# A nanobody against a DUF302 domain-containing protein

A phenylalanine stands at the end of a helix in the target, a DUF302 domain-containing protein from Polyporaceae, with a tyrosine before it and a loop rich in glycine and threonine after it. The binder modelled at this site is a nanobody. All structures and binding effects described here are computed, not measured.

Target sequence: MSKTVVQYTARRVTHETSLPIGEVLARLDKEINKPGGGPPLFRLLREAKDRTELEEGLNALTQGRDFVYFADSAYHRWLNTYFGTTGTPQTYVYVLGNPLIAQTMLQHDLSGALHIPPRILVTEEADAPGTRIVYDDPASTIPVPRSAGESVYAELQGAAETLSEKLEELVQTIIRQDQA

Starting nanobody: QVQLVESGGGSVQAGGSLRLSCAASGTTSSIEVMGWFRQAPGKEREGVAALFTRLRGTYYADSVKGRFTVSLDNAKNTVYLQMNSLKPEDTALYYCAARRKATPLKMKPSEYDYWGQGTQVTVSA

This is the structural model for those sequences.
């Protein structure tokens, strides 16, 4: 039996917006088709019989966009229960992705599944109106060598950078202020 | 090592409002919960409201829910208790209290490490 520890530097991206969290979440839910995702997505992944069925089902779920909803957790709810409080700032962690994008990385390194699909933190600001959105940059967390001194396959690095670009574009879309 | 100073008490007619303040000084970064207790003559000290300073969750006793609001001004290390729709039953000496531990909220005086001297609130009929 053995254990290996690899240290690596990740980049944490933080966006702040004056938009209230309900508006941010409504925009996010729309961009990732939350009503159509989740259980139907997992059923498709479990039951699709071939590549054609998988691609067609995934394309239907993404609706021409990059990502589909996987799941979310509302941390403020159980924290209020545990501490006997109300009003803890809303704090959601969303899991969202696209297996058609994921395979471009996973075909090179299955350990990438640790960070695929990516997660986004969406939380209310406590001291001011507004919302904070946080994610760890996929290009800094996915193409990580298995041990010190090993190189990362260049195509894995490139695919992870593409995921980073798409994730940043999603966040920019949901926090964009209207120009009236 | 933490000092708590209350202000804002006074007399008001039923239905009126008061805002209590509790300024904290000293090693305030160690405080996880700030809260308000009250004690009417001949009664035990009871919990009124509390706020987790970092988590920001709040607690209210059933008798004050919807009427009282606890809030925090982090820049001033000051906790407020906004008391609306006051009733004669709210008449009491109000104490600010602080707790270093972030365990699940218990509104027992013995769980609080620091106390203010109290500020009187009197509500006349």
């Amino acid at each position: 039996m053995s254990k290996t520890v690899v240290q690596y530097t990740a980049r944490r991206v933080t966006h702040e917006t004056s938009l209230p969290i309900g508006e941010v979440l409504a925009r996010l839910d729309k961009e990732i088709n939350k009503p159509g995702g989740g259980p139907p997505l997992f059923r498709l992944l479990r039951e699709a019989k071939d590549r054609t069925e998988l691609e067609e089902g995934l394309n239907a779920l993404t609706q021409g966009r990059d990502f589909v909803y996987f799941a979310d957790s509302a941390y403020h709810r159980w924290l209020n229960t545990y501490f006997g409080t109300t009003g803890t700032p809303q704090t959601y962690v969303y899991v969202l992705g696209n297996p058609l994008i994921a395979q471009t990385m996973l075909q090179h390194d299955l350990s990438g599944a640790l960070h695929i699909p990516p997660r986004i933190l969406v939380t209310e600001e406590a001291d001011a109106p507004g919302t904070r959105i946080v994610y760890d940059d996929p290009a800094s967390t996915i193409p990580v060598p298995r041990s010190a001194g090993e190189s990362v396959y260049a195509e894995l690095q490139g695919a992870a950078e593409t995921l980073s670009e798409k994730l940043e574009e999603l966040v920019q879309t949901i926090i964009r202020q209207d120009q009236a | 090592q933490v000092q708590l100073v209350e202000s804002g008490g006074g007399s008001v007619q039923a239905g009126g409002s008061l805002r209590l303040s509790c300024a904290a000084s000293g090693t305030t970064s160690s405080i996880e919960v700030m809260g308000w207790f009250r004690q009417a003559p001949g009664k035990e000290r009871e919990g009124v409201a509390a706020l987790f300073t970092r988590l920001r969750g709040t607690y209210y006793a059933d008798s004050v829910k919807g009427r009282f609001t606890v809030s925090l001004d982090n820049a001033k290390n000051t906790v407020y208790l906004q008391m609306n729709s006051l009733k004669p039953e709210d008449t009491a000496l109000y104490y600010c209290a602080a707790r270093r531990k972030a365990t699940p909220l218990k509104m027992k005086p013995s769980e609080y490490d620091y106390w203010g001297q109290g500020t009187q609130v009197t509500v006349s009929a």

Residues are numbered sequentially along each chain, not by an antibody scheme. The phenylalanine is target F83. In the starting model, binder F52 and L55 in CDR2 and P104 in CDR3 lie against it, and binder L105 forms a main-chain hydrogen bond with it. Binder R56 and T58 meet the target's loops. Each mutant is made from, and compared with, the current lead, initially the starting nanobody.

1. Introducing P104->R into CDR3 sharply lowers predicted affinity. The proline rests against target Y82 and F83, whereas the mutant cannot be placed reliably on the target. A flexible, charged side chain probably suits this aromatic patch less well than a nonpolar ring.

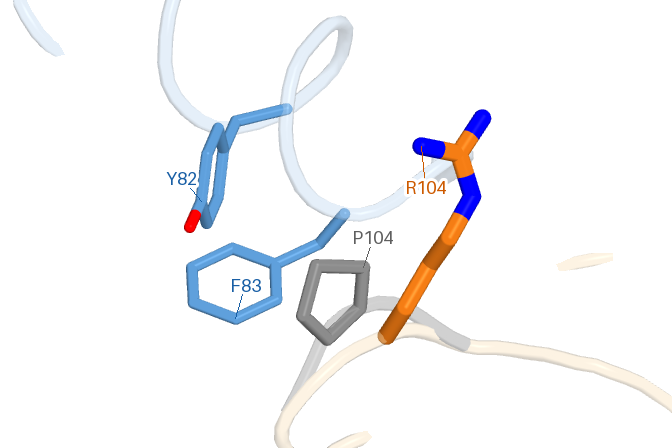
Binder P104->R beside target Y82 and F83, with the old side chain gray, the new one orange and target residues blue. Dashes in these pictures mark polar contacts in a single prediction; the text counts only contacts that most of the models share.

2. Together, R56->V and T58->S in CDR2 and P104->I in CDR3 are predicted to weaken binding greatly. No dependable complex emerges. Valine cannot reproduce the salt bridge from binder R56 to target D127, although serine could in principle keep the hydrogen bonds to target T86. The three effects cannot be separated.

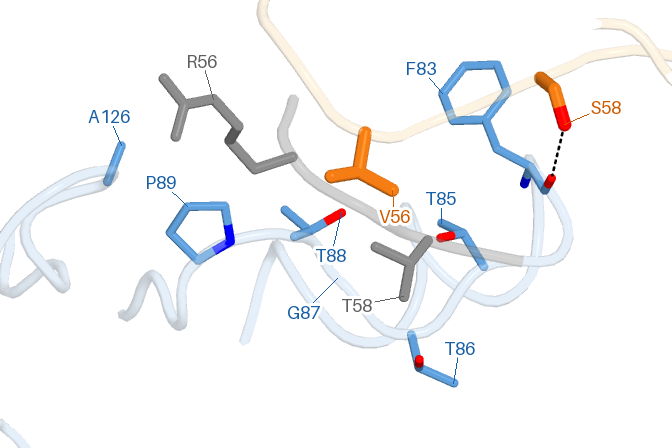
Binder R56->V and T58->S near target T86, P89 and A126.

3. The predicted consequence of P104->E is much weaker binding. With glutamate replacing the proline that lies on target Y82 and F83, the binding geometry becomes uncertain. Both charges fare badly here, which suggests that the cost lies in stripping water from a charged group beside aromatic rings.

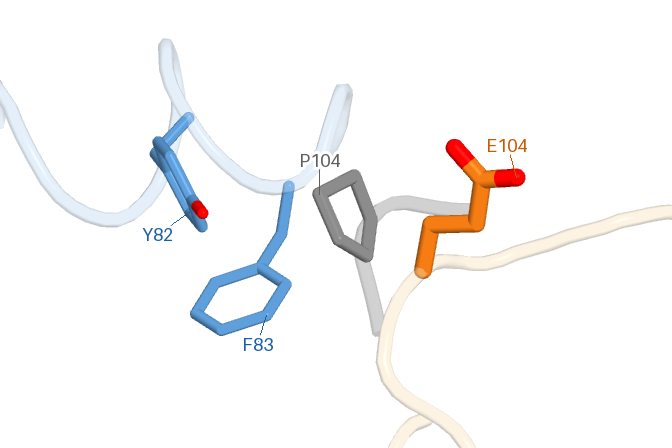
Binder P104->E beside target Y82 and F83.

4. Introducing F52->M and P104->W greatly lowers computed affinity. Both original residues touch target F83, one from CDR2 and one from CDR3, and the mutant has no convincing placement. Methionine's flexibility or tryptophan's bulk could be responsible, but neither edit is isolated.

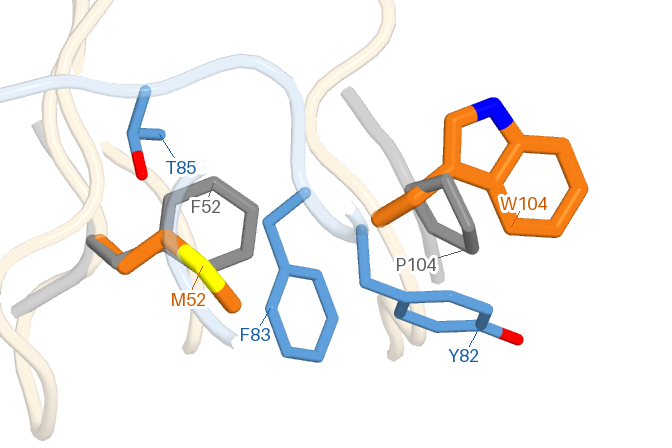
Binder P104->W and F52->M, laid onto the current lead's pose, with target Y82, F83 and T85.

5. The CDR2 pair R56->Y and Y59->T is predicted to weaken binding severely. Binder R56 lies along target P89 and A126 and pairs with D127, while binder Y59 only grazes target G84. Losing the salt bridge is the likelier cause, though the mutant's model is too uncertain to confirm it.

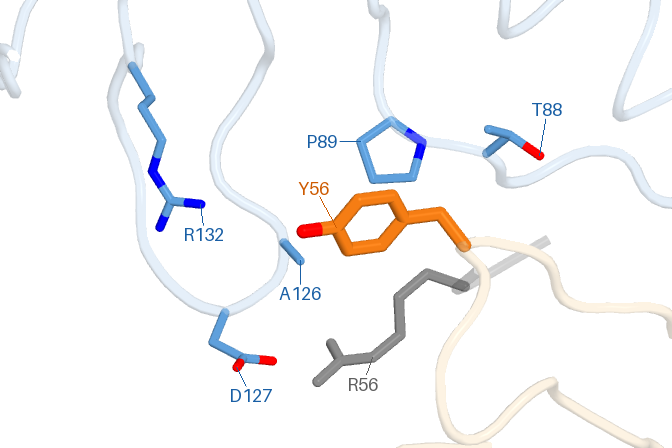
Binder R56->Y among target T88, P89, A126, D127 and R132.

6. The modelled consequence of G57->K in CDR2 is a large loss of binding. The glycine skims target N80 and the loop from T85 to T88, and the lysine mutant finds no reliable fit. There may be little room for a side chain, or CDR2 may need a backbone conformation that favors glycine.

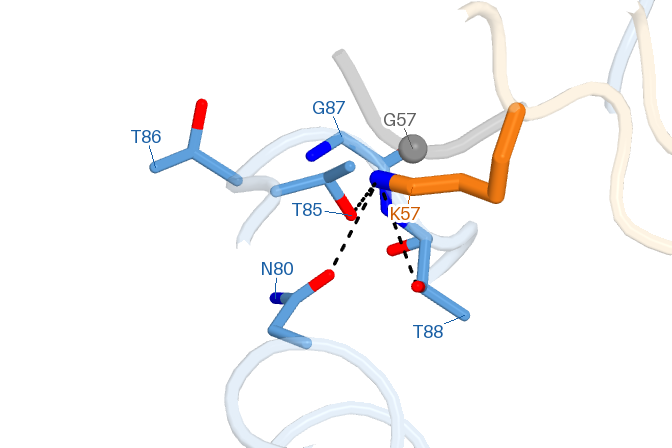
Binder G57->K beside target N80 and T85 through T88.

7. Introducing F52->L into CDR2 raises predicted affinity. Leucine meets target F83 and T85 just as phenylalanine does, so the contacts alone do not explain the gain. A smaller, branched hydrophobic group may settle more comfortably against them. This mutant becomes the current lead.

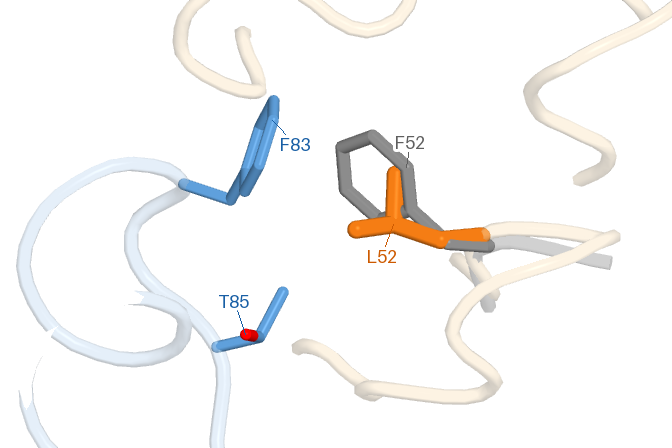
Binder F52->L against target F83 and T85.

8. In the calculations, L52->W weakens binding. Tryptophan still touches target F83 and T85. Leucine's advantage over both aromatic residues suggests that fit matters more here than the amount of hydrophobic surface, and L52 stays.

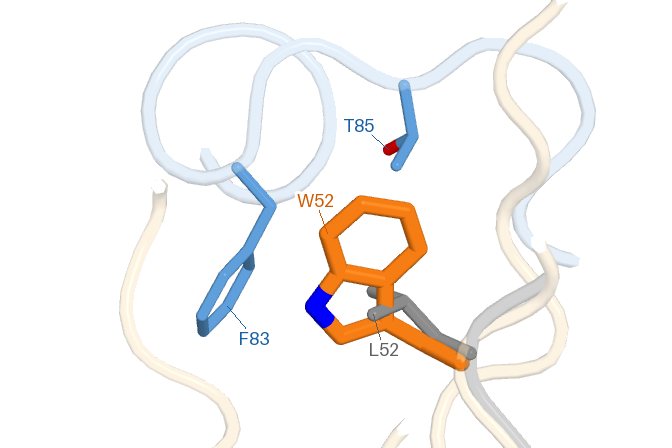
Binder L52->W against target F83 and T85.

9. The expected consequence of E32->K in CDR1 with R100->K and A102->L in CDR3 is weaker binding. Binder positions 32 and 100 make no lasting target contact before or after, and position 102 lies on target F83 either way. However, the unedited binder L105 loses its main-chain hydrogen bond to F83, perhaps because the edits shift CDR3.

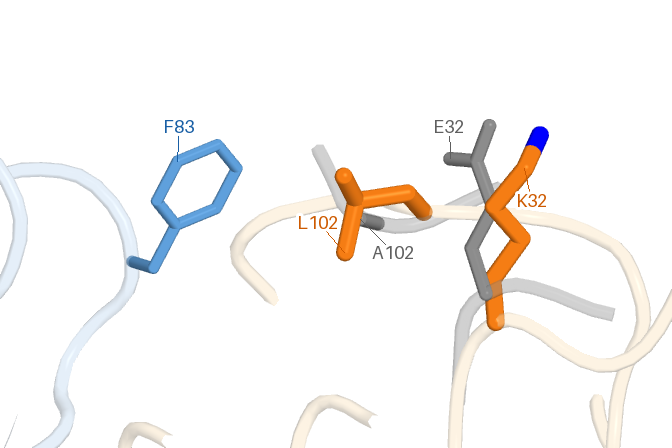
Binder A102->L and E32->K, shown with target F83.

10. Introducing T58->R into CDR2 and T103->G into CDR3 raises computed affinity. Arginine keeps the main-chain hydrogen bond with target T86 but gives up the one that threonine's side chain makes to that backbone. Binder position 103 brushes target F83 before and after. These contacts do not account for the gain, and both edits pass into the current lead without either earning sole credit.

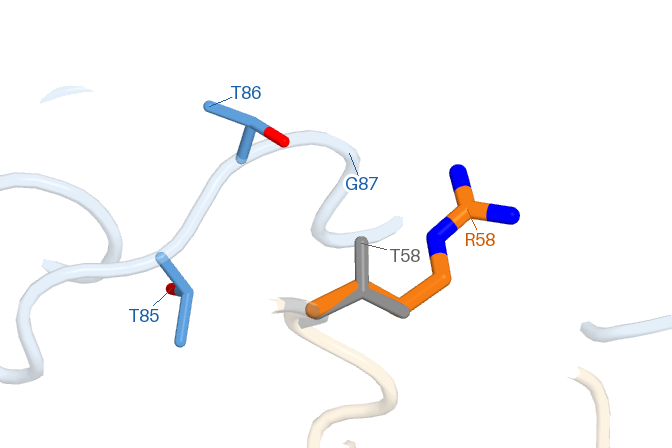
Binder T58->R beside target T85, T86 and G87.

11. P104->Y is predicted to leave binding about unchanged. Tyrosine keeps proline's contacts with target Y82 and F83 and also reaches G84. An uncharged ring appears acceptable where charged residues are not, but the extra contact brings no clear benefit, and the current lead keeps proline.

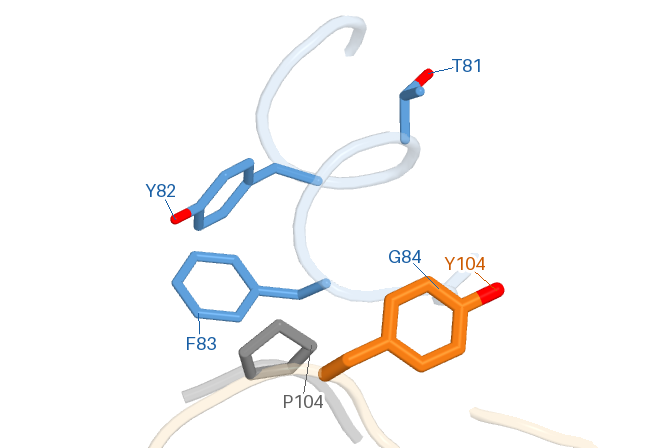
Binder P104->Y beside target T81 through G84.

12. The computed consequence of L55->D in CDR2 and L105->R in CDR3 is far weaker binding. In the current lead, L55 rests on target F83, while L105 bonds to the F83 backbone and leans on target T85. The mutant cannot be positioned with confidence. Either new charge may be costly where a leucine formerly provided nonpolar contact.

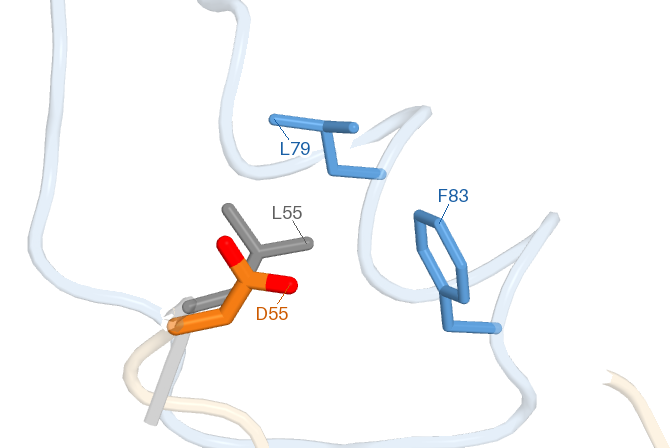
Binder L55->D, laid onto the current lead's pose, near target L79 and F83.

13. Introducing L52->Y, G57->L and R58->H into CDR2 steeply lowers predicted affinity. The resulting model is unreliable. Extra bulk at binder position 52, against target F83 and T85, or at position 57, beside the target loop, would fit earlier losses. Histidine's share is unknown.

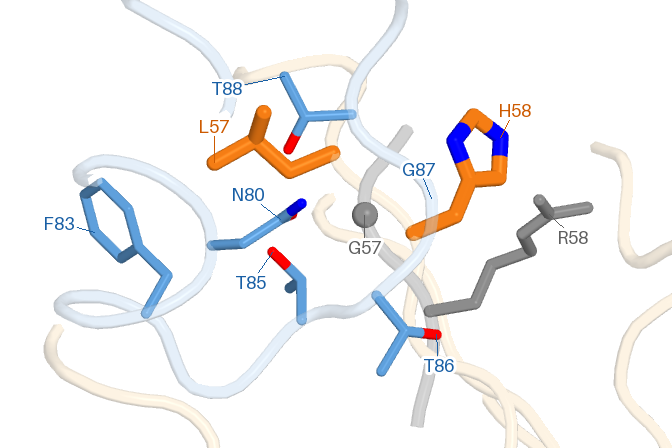
Binder R58->H and G57->L near target N80, F83 and T85 through T88.

14. Combining L52->W with R58->T is predicted to weaken binding greatly. The current lead's contacts with target F83, T85 and T86 give way to an ill-defined complex. Tryptophan is already unfavorable alone in mutant 8. The larger loss here hints that binder R58 is useful, although the two comparisons start from different leads.

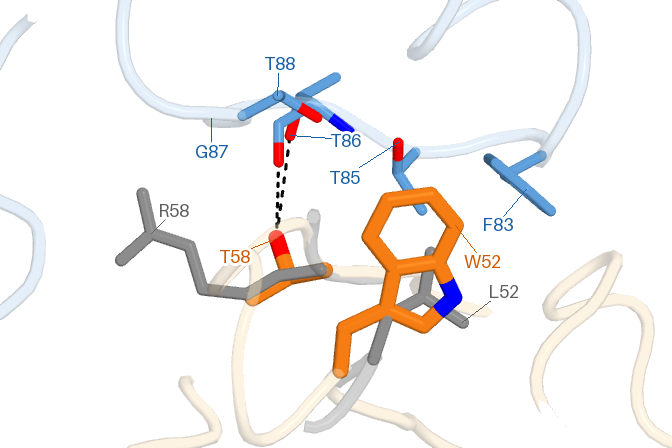
Binder R58->T and L52->W near target F83 and T85 through T88.

15. The predicted consequence of P104->Y, L105->I and M107->A in CDR3 is stronger binding. Tyrosine again covers target Y82, F83 and G84. Isoleucine retains the main-chain bond to target F83 and the contact with T85, and adds G84. Binder position 107 has no persistent contact in either form. Since P104->Y alone is neutral, the gain seems to need at least one other edit, plausibly through isoleucine's fit against the loop. All three enter the current lead.

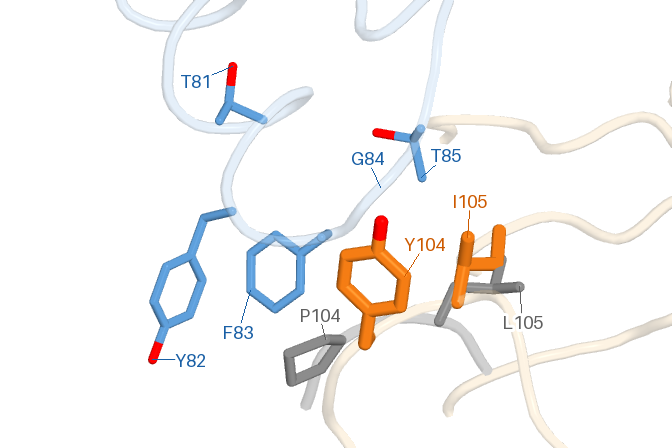
Binder P104->Y and L105->I along target T81 through T85.

16. Introducing G103->Y and I105->T into CDR3 sharply lowers modelled affinity. Despite its size, tyrosine only grazes target F83, as glycine does. Threonine loses isoleucine's hydrogen bond to F83 and its contacts with target G84 and T85. A hydrophobic side chain may help hold this backbone in place, although the tyrosine could also displace CDR3.

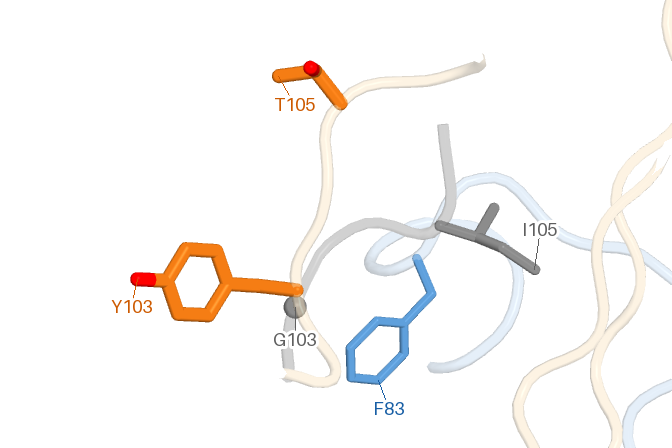
Binder I105->T and G103->Y near target F83, with the current lead laid onto the mutant's pose.

17. In the calculations, L55->Y, R58->H and Y59->N in CDR2 weaken binding severely. The original residues respectively lie on target F83, bond to the T86 backbone and brush G84. The mutant yields no trustworthy arrangement, so the loss cannot be traced to one contact.

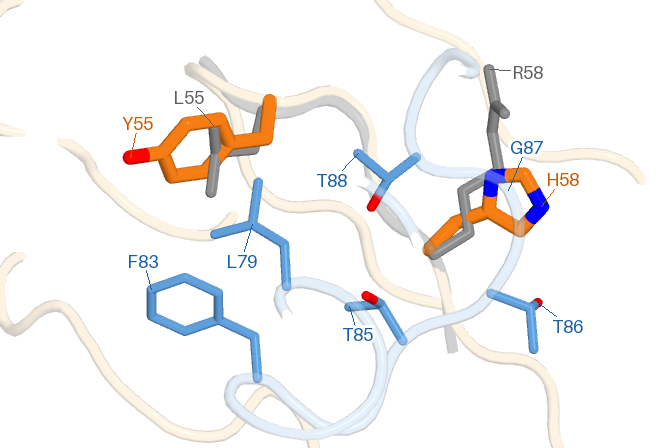
Binder R58->H and L55->Y near target L79, F83 and T85 through T88.

18. The expected consequence of R56->G and G57->A in CDR2 with Y104->P in CDR3 is much weaker binding. The mutant's placement is unresolved. Glycine removes the side chain that meets target P89, A126 and D127, and alanine may crowd the target loop. These are likelier causes than the proline, which earlier leads accommodate.

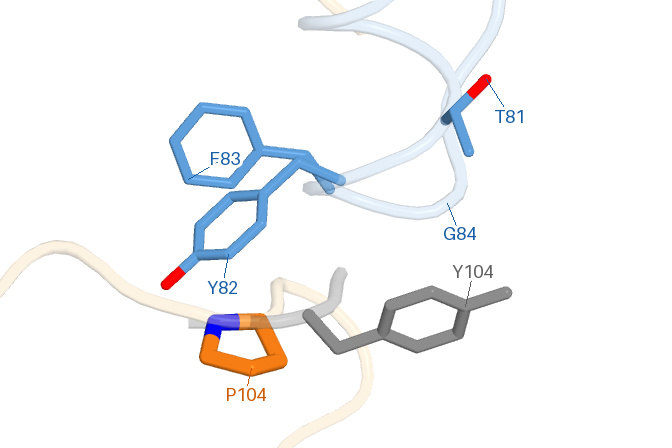
Binder Y104->P beside target T81 through G84.

The best design overall is mutant 15, which carries F52->L, T58->R, T103->G, P104->Y, L105->I and M107->A. It is predicted to bind far better than the starting nanobody, with moderate confidence in the modelled interface.

Final nanobody: QVQLVESGGGSVQAGGSLRLSCAASGTTSSIEVMGWFRQAPGKEREGVAALLTRLRGRYYADSVKGRFTVSLDNAKNTVYLQMNSLKPEDTALYYCAARRKAGYIKAKPSEYDYWGQGTQVTVSA

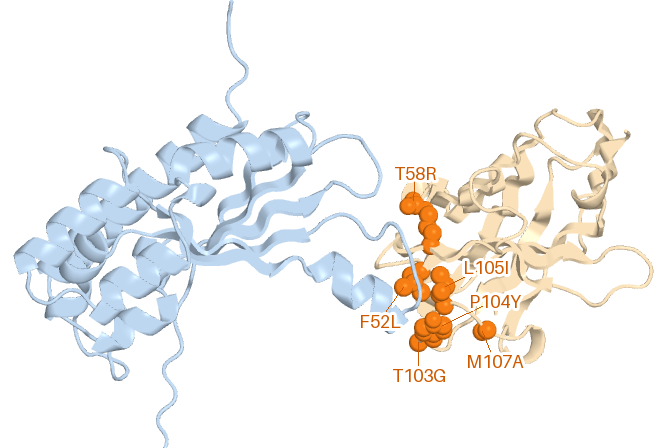
The whole final complex, with the target pale blue, the binder pale orange and side chains that differ from the start as orange spheres.

The predictions favor a binder that surrounds target F83 with uncharged, largely nonpolar side chains: leucine at binder positions 52 and 55, proline or tyrosine at 104, and isoleucine or leucine at 105. Main-chain hydrogen bonds join binder 105 to target F83 and binder 58 to target T86, while binder R56 lies on target P89 and A126 and pairs with D127. Glycine is favored at binder 57, close to the target loop. Binder R58 with G103, and Y104 with I105 and A107, are supported as groups rather than singly.

The predictions disfavor charge at binder 104, a large aromatic residue at 52 and lysine at 57. On the less direct evidence of combined edits, they also argue against other side chains at 57, charged or polar replacements at 55 and 105, removal of R56, and changes that cost CDR3 its hydrogen bond to the backbone of target F83.